The binder covers a surface of the bacterial molybdopterin synthase sulfur carrier subunit that runs from a short helix near the N-terminus, across the edge of a beta sheet, to the C-terminal tail. Hydrophobic side chains there are bordered by charged ones.

Target sequence: MRVTVHLPGLLRADADGAAHVPVEVDDDARLRGVLDALTRRYPGLDRRIRDDRGVLRRYVNVFVGEDECRGIGGLDAPVPDGADVRLLPSVAGG

Starting sequence of the 84-residue minibinder: QNVFEDFDDEESFRIQAKHILKLFARESGKSISPKKTELFIKIFEKKYEQAVKENGGPSLFSPAFRRKFAKIAYDAYEELLRLQ

The predicted pose of the binder on its target:
Amino acid sequence: MRVTVHLPGLLRADADGAAHVPVEVDDDARLRGVLDALTRRYPGLDRRIRDDRGVLRRYVNVFVGEDECRGIGGLDAPVPDGADVRLLPSVAGG
Amino acid sequence: QNVFEDFDDEESFRIQAKHILKLFARESGKSISPKKTELFIKIFEKKYEQAVKENGGPSLFSPAFRRKFAKIAYDAYEELLRLQ
Repeated sequence: MRVTVHLPGLLRADADGAAHVPVEVDDDARLRGVLDALTRRYPGLDRRIRDDRGVLRRYVNVFVGEDECRGIGGLDAPVPDGADVRLLPSVAGG
Repeated sequence: QNVFEDFDDEESFRIQAKHILKLFARESGKSISPKKTELFIKIFEKKYEQAVKENGGPSLFSPAFRRKFAKIAYDAYEELLRLQ
């Protein structure tokens, strides 16, 4: 399936200036698979999004459409074909 | 200059703003109508735009600005509550 990842301006330097990144993943992939595909292409993004244990950083929200992923399974969240995945700053903790 | 570039665009800012409002409402035990949701977004957008123009925008990846972003969001929520 095809997913579009939307990057905020300050992450674009780690993605060669790209604002929107098309990602191809398996039809049964979850959000983790989308982020893995993204960071395989742009390795500099990984540490900005996840810690060394692979856990999403508290100051990062990842949205699948309009749903923040932590309310729909976190990294195991289902991702529909053609979804918009947004990386956005969080107010929580910091 | 795109004020919302730290969120990609204005649509992305609005999506995050709706999520933030849900978190604040849940924490304070309040329910929020669609009309109040739109009002919150307008208040928050205005405060955020002003902060970007005065001090540079809050940034997901700037520790100093993450604290400022949280304060802007909280101040917008407090203003919403006063308007009842």

All structures and outcomes here are computational, with each effect on binding predicted from an interface score, not measured in an experiment. Each mutant is built on and compared with the reference, the best design up to that point.

## Mutant 1: I15L/H19D

I15L/H19D scores far below the reference. In the binder's second helix, Ile15 lies against the target's Phe63, Glu66 and Arg86, and His19 against its Phe63 and Glu68. The mutant cannot be placed reliably. An aspartate near Glu68 might be repelled, but the two swaps cannot be judged separately.

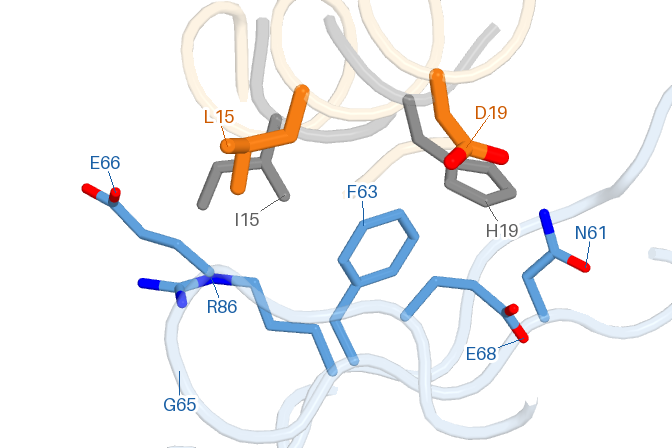
I15L/H19D near target Phe63, Glu66, Glu68 and Arg86, with old side chains gray, new ones orange and target residues blue. Here and below, any dashes link polar atoms that lie close in one sampled model; only those that persist from model to model count as bonds in the text.

## Mutant 2: D8F

D8F is expected to reduce affinity. Asp8, in a binder loop, hydrogen-bonds to the target's His6 and His20 and forms a salt bridge with its Arg12. Phenylalanine touches the same residues and Ala19, but nonpolar contact apparently cannot replace those polar bonds.

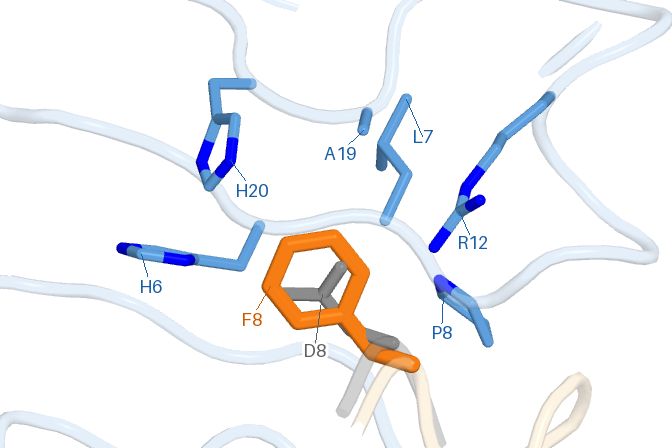
D8F beside target His6, Arg12, Ala19 and His20.

## Mutant 3: I15Y

The calculation strongly disfavors I15Y. No dependable binding geometry emerges, so the new contacts are unknown. The space that isoleucine occupies against the target's Phe63, Glu66 and Arg86 may be too tight for an aromatic ring.

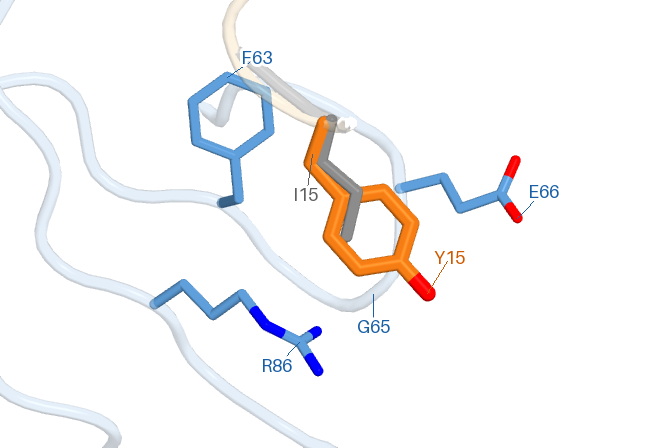
I15Y with target Phe63, Glu66 and Arg86.

## Mutant 4: K18R

K18R scores level with the reference. At this position in the binder's second helix, lysine and arginine both only graze the target's Glu66. The swap keeps the charge and adds no steady contact.

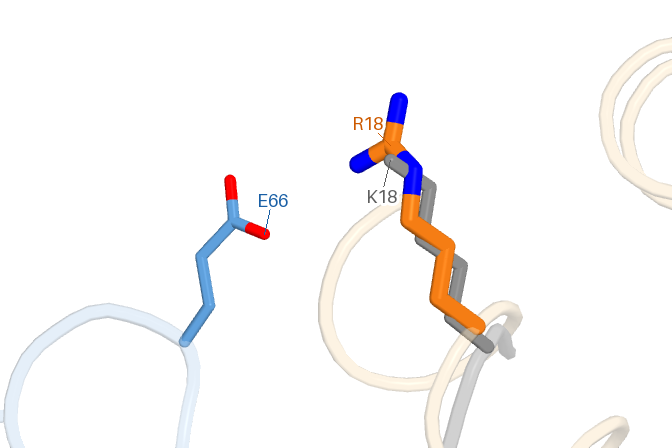
K18R near target Glu66.

## Mutant 5: E5Y

E5Y leaves predicted affinity essentially unchanged. Glu5, in the binder's first helix, makes a backbone-to-backbone hydrogen bond with the target's Gly9 and a salt bridge with its Arg12. Tyrosine keeps the backbone bond, adds a hydrogen bond to the Gly9 backbone and rests against Arg12. The salt bridge thus seems replaceable.

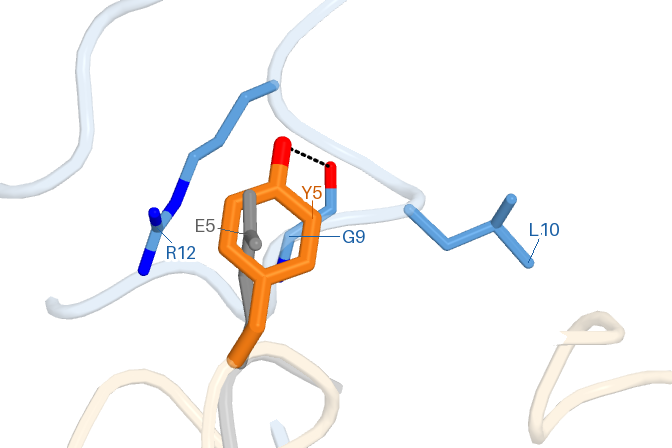
E5Y beside target Gly9, Leu10 and Arg12.

## Mutant 6: S12A

S12A is expected to be a weaker binder. Ser12, in the binder's second helix, hydrogen-bonds to the target's Arg86 and touches its Leu88. Alanine hardly reaches either, which suggests that the hydroxyl matters.

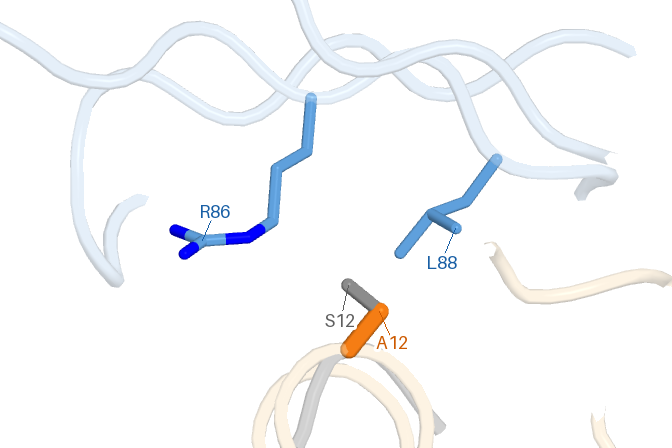
S12A with target Arg86 and Leu88.

## Mutant 7: D6S/Q16E

D6S/Q16E scores below the reference. The binder's Asp6 only skims the target around Gly9, whereas its Gln16 touches target Phe63 and hydrogen-bonds to Asn61 and the Pro89 backbone. The mutant's placement is uncertain. Glutamate cannot donate a hydrogen bond to a backbone carbonyl and is costly to bury, though D6S may also contribute.

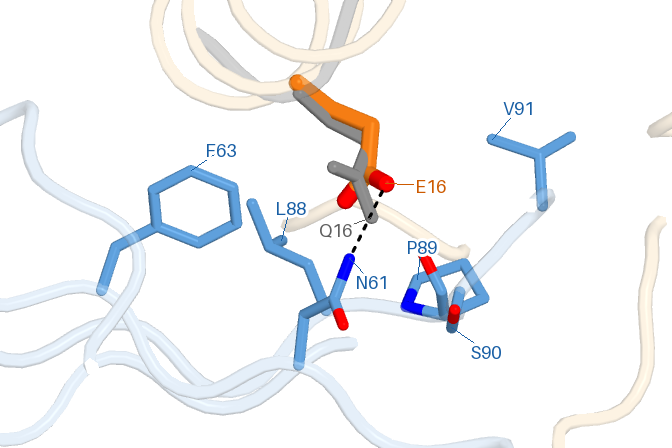
Q16E among target Asn61, Phe63, Leu88 and Pro89.

## Mutant 8: F7M

F7M is disfavored by the calculation. Phe7, in the binder's first helix, covers the target's Leu88 and Pro89, while methionine retains only Leu88. A flat ring probably spans this hydrophobic patch better than a flexible chain.

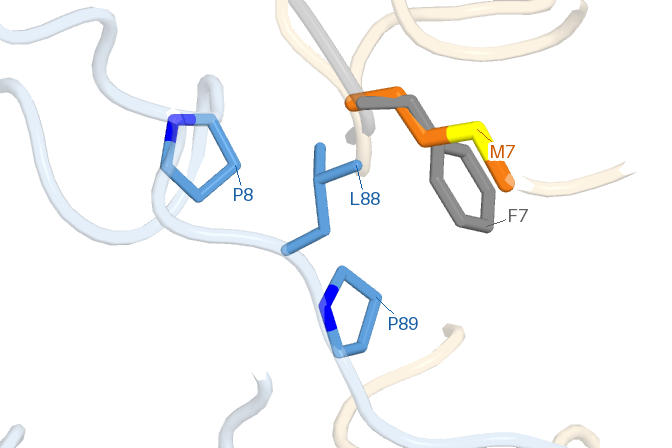
F7M against target Pro8, Leu88 and Pro89.

## Mutant 9: R66H

R66H is expected to enhance affinity greatly, and becomes the reference. Arg66, in the binder's fourth helix, leans on the target's Tyr59. Histidine keeps that contact, adds Val91 and Ala92 in the target's tail, and hydrogen-bonds to the Ser90 backbone. The compact polar ring seems to fit between Tyr59 and the tail. Other contacts shift too, with binder Phe61 gaining target Val60 and Leu88, and binder Leu60 leaving Pro89.

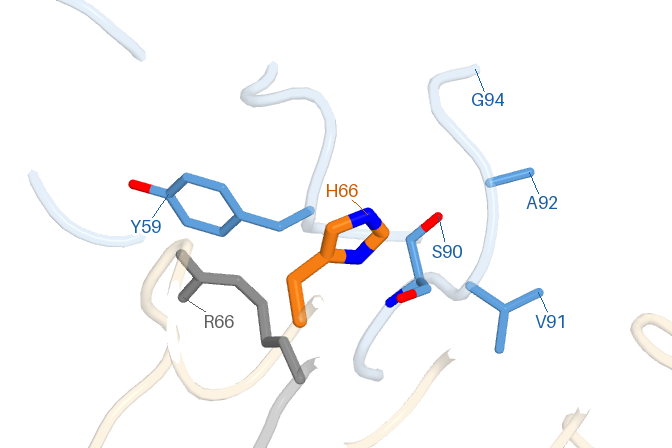
R66H with target Tyr59, Ser90, Val91 and Ala92.

## Mutant 10: I20V/F61P

I20V/F61P is predicted to be a much weaker binder. Phe61, in a binder loop, reaches a broad hydrophobic patch formed by the target's Pro8, Leu10, Leu11, Tyr59, Val60, Leu88 and Pro89. Proline keeps only Tyr59 and Pro89. Meanwhile, shortening binder Ile20 trades target Val91 for Ala92. Losing the aromatic ring is the likelier cause, but neither swap is tested alone.

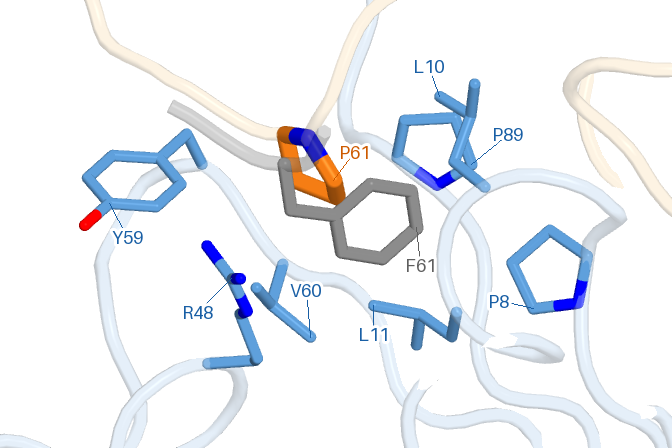
F61P amid target Pro8, Leu10, Leu11, Tyr59, Val60 and Pro89.

## Mutant 11: Q16L

Q16L scores above the reference and is carried forward. The binder's Gln16 sits against the target's Phe63 and Leu88 and hydrogen-bonds to the Pro89 backbone. Leucine gives up that bond and makes nonpolar contact with all three residues. In such hydrophobic surroundings, burying a hydrocarbon is plausibly worth more than the amide's bond.

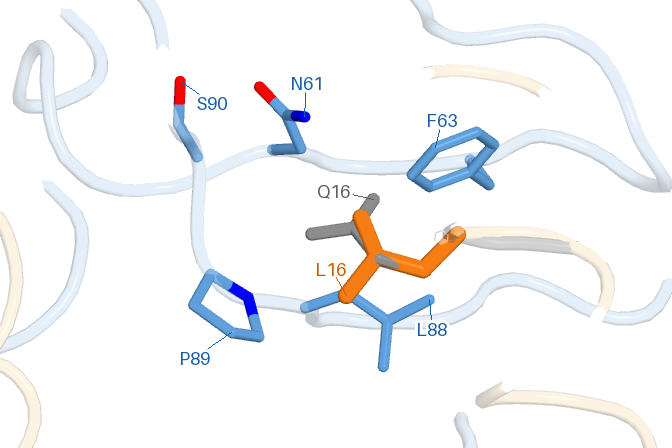
Q16L among target Phe63, Leu88 and Pro89.

## Mutant 12: S12D

S12D is expected to reduce affinity sharply. Aspartate replaces serine's hydrogen bond to the target's Arg86 with a salt bridge and touches its Leu88. However, the binder's Glu11 loses its own salt bridge to Arg86 and sits near the like-charged target Glu66. The new acid appears to compete with its neighbor for the arginine.

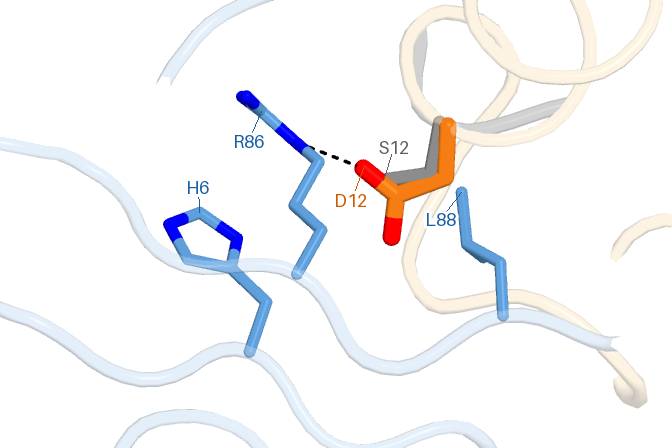
S12D near target His6, Arg86 and Leu88.

## Mutant 13: F7Y

F7Y falls far below the reference in score. Tyrosine still covers the target's Leu88 and Pro89, but binder Phe61 loses target Leu10 and Pro89, and binder Phe65 loses Leu10, as binder Leu60 moves onto that patch. The added hydroxyl may disturb the binder's aromatic cluster.

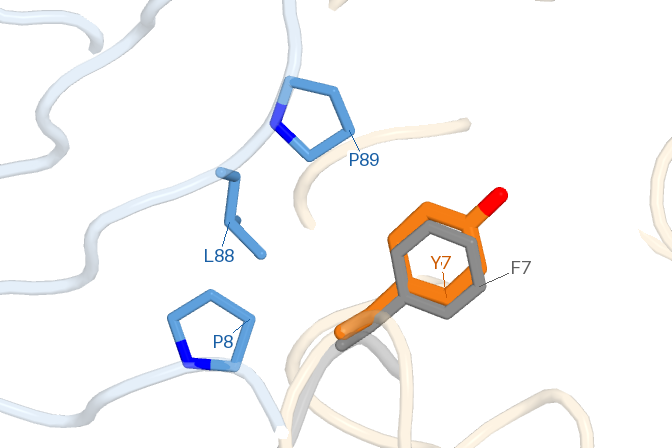
F7Y against target Pro8, Leu88 and Pro89.

## Mutant 14: L60I

The calculation is indifferent to L60I. In this binder loop, leucine and isoleucine both just brush the target's Leu10 and Arg48. The neighboring Phe61 loses contact with target Tyr59, without evident cost.

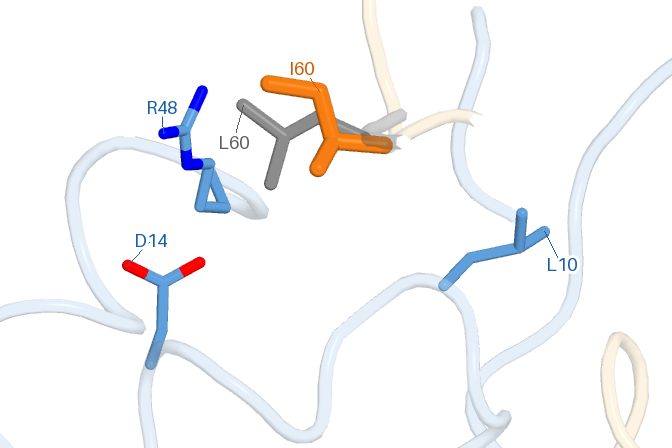
L60I near target Leu10, Asp14 and Arg48.

## Mutant 15: F65Y

F65Y scores about the same as the reference. Phe65, in the binder's fourth helix, contacts the target's Leu10 and Pro89, and tyrosine keeps only Pro89. The hydroxyl that is so costly at binder position 7 is tolerated here.

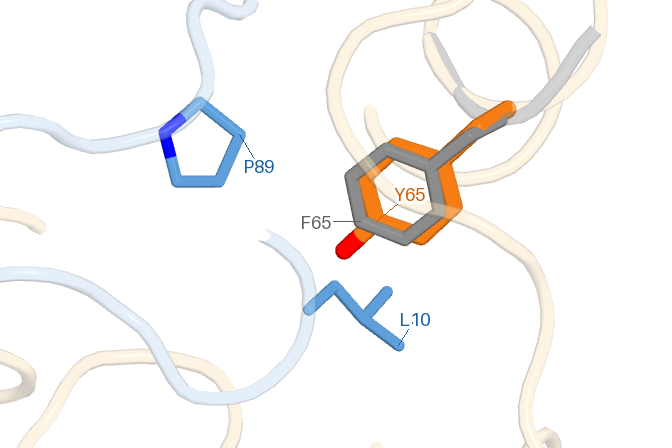
F65Y with target Leu10 and Pro89.

## Mutant 16: L23I

L23I is not expected to alter affinity appreciably. Leu23, in the binder's second helix, makes only glancing contact with the target's Val91, and isoleucine makes no lasting contact. There seems to be little to lose.

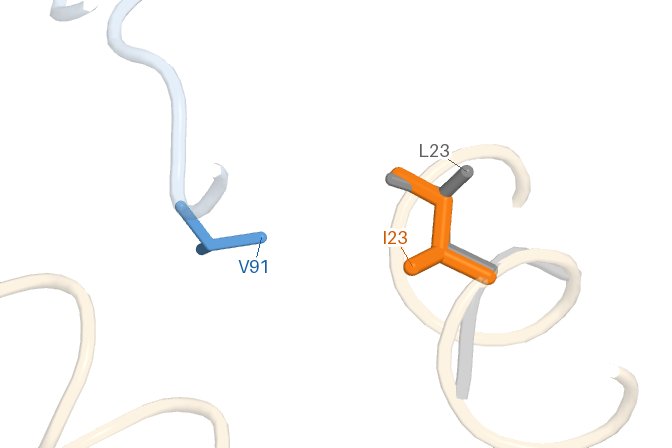
L23I near target Val91.

## Mutant 17: E5K/A70S

E5K/A70S is favored by the calculation and takes over as the reference. Ser70, in the binder's fourth helix, keeps alanine's contact with the target's Val91 and adds a hydrogen bond to the Ala92 backbone. Binder His19 and Leu23 now engage target Gly94, and binder His66 gains a hydrogen bond to Ser90. Binder Lys5 keeps the backbone bond to target Gly9 but brings a like charge close to Arg12. A better hold on the tail could explain the gain, although neither swap is isolated.

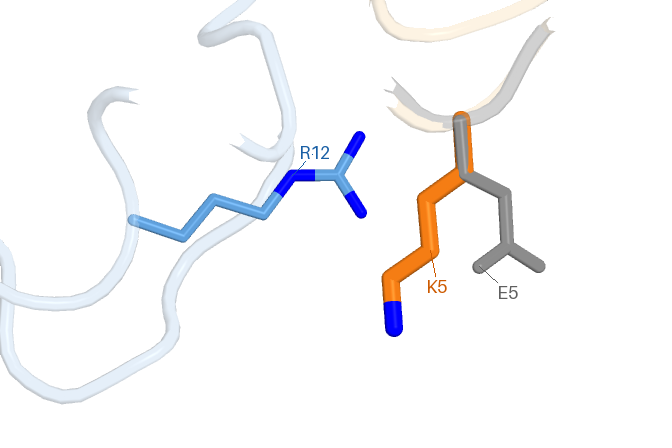
E5K beside target Arg12.

## Mutant 18: L60Q/F65V

L60Q/F65V is expected to weaken binding. The binder's Leu60 now rests against the target's Arg48, which glutamine scarcely reaches. Valine gives up Phe65's contacts with target Leu10 and Pro89, and binder Phe7 and Leu16 both lose target Leu88. The hydrophobic center seems to loosen, and either swap could be responsible.

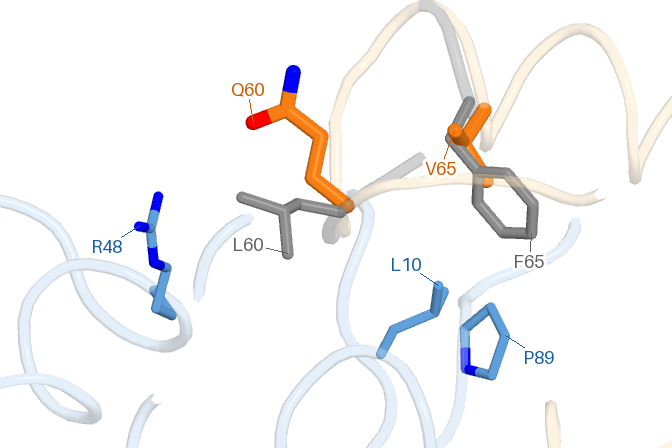
L60Q/F65V near target Leu10, Arg48 and Pro89.

## Mutant 19: D6G/I15V

D6G/I15V scores much lower than the reference. Binder Gly6 lacks aspartate's contact with the target's Leu10 and takes over binder Lys5's backbone bond to Gly9. Binder Val15 touches the same target residues as isoleucine, yet binder Glu11 loses its salt bridge to Arg86 and nears Glu66, even as binder Lys18 pairs with that glutamate. Glycine may loosen the first helix, or valine may underfill its site.

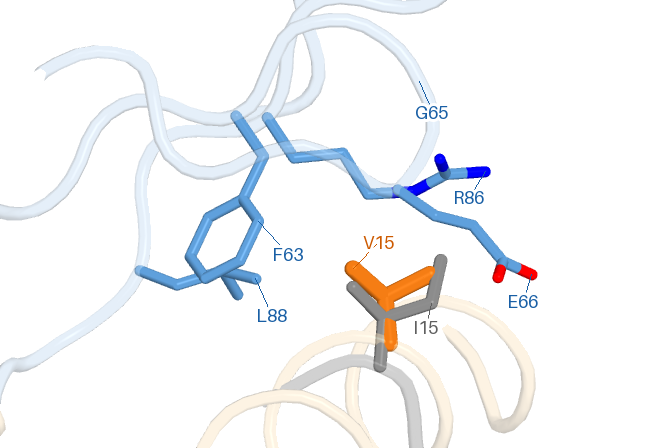
I15V with target Phe63, Glu66 and Arg86.

## What the target wants from a binder

The best design is mutant 17, which carries E5K/Q16L/R66H/A70S. It scores far above the starting design, and its interface is modelled with confidence.

Final sequence: QNVFKDFDDEESFRILAKHILKLFARESGKSISPKKTELFIKIFEKKYEQAVKENGGPSLFSPAFHRKFSKIAYDAYEELLRLQ

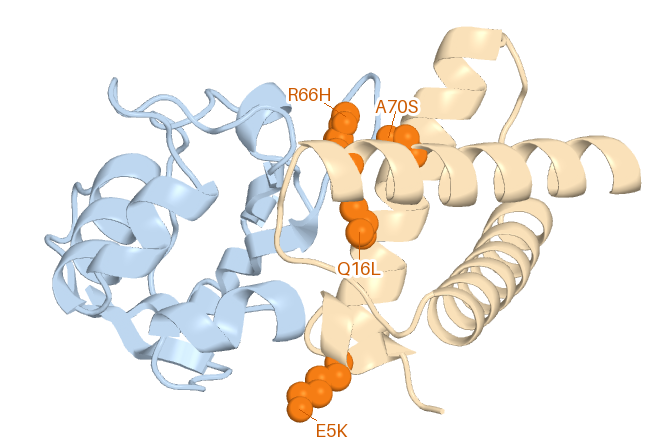
The final complex, with the target pale blue, the binder pale orange and the side chains that differ from the start as orange spheres.

The predictions favor a hydrophobic center, with binder Phe7 over the target's Leu88 and Pro89, and binder Leu16 against those residues and Phe63. They also support keeping binder Ile15 beside target Phe63 and a large ring at binder position 61, though the evidence for the ring comes from a double swap.

Along the target's tail, the calculation favors small polar side chains that reach the backbone: histidine at binder position 66 and, less certainly, serine at 70. At the polar rim, it favors binder Asp8 for the target's His6, His20 and Arg12, and a neutral Ser12 that shares target Arg86 with binder Glu11.

Binder positions 5, 18, 23, 60 and 65 each tolerate the single swap tried. The predictions argue against tyrosine at 7 or 15, methionine at 7, stripping the polar groups from 8 or 12, and an acid at 12, where a new salt bridge comes at the expense of an existing one.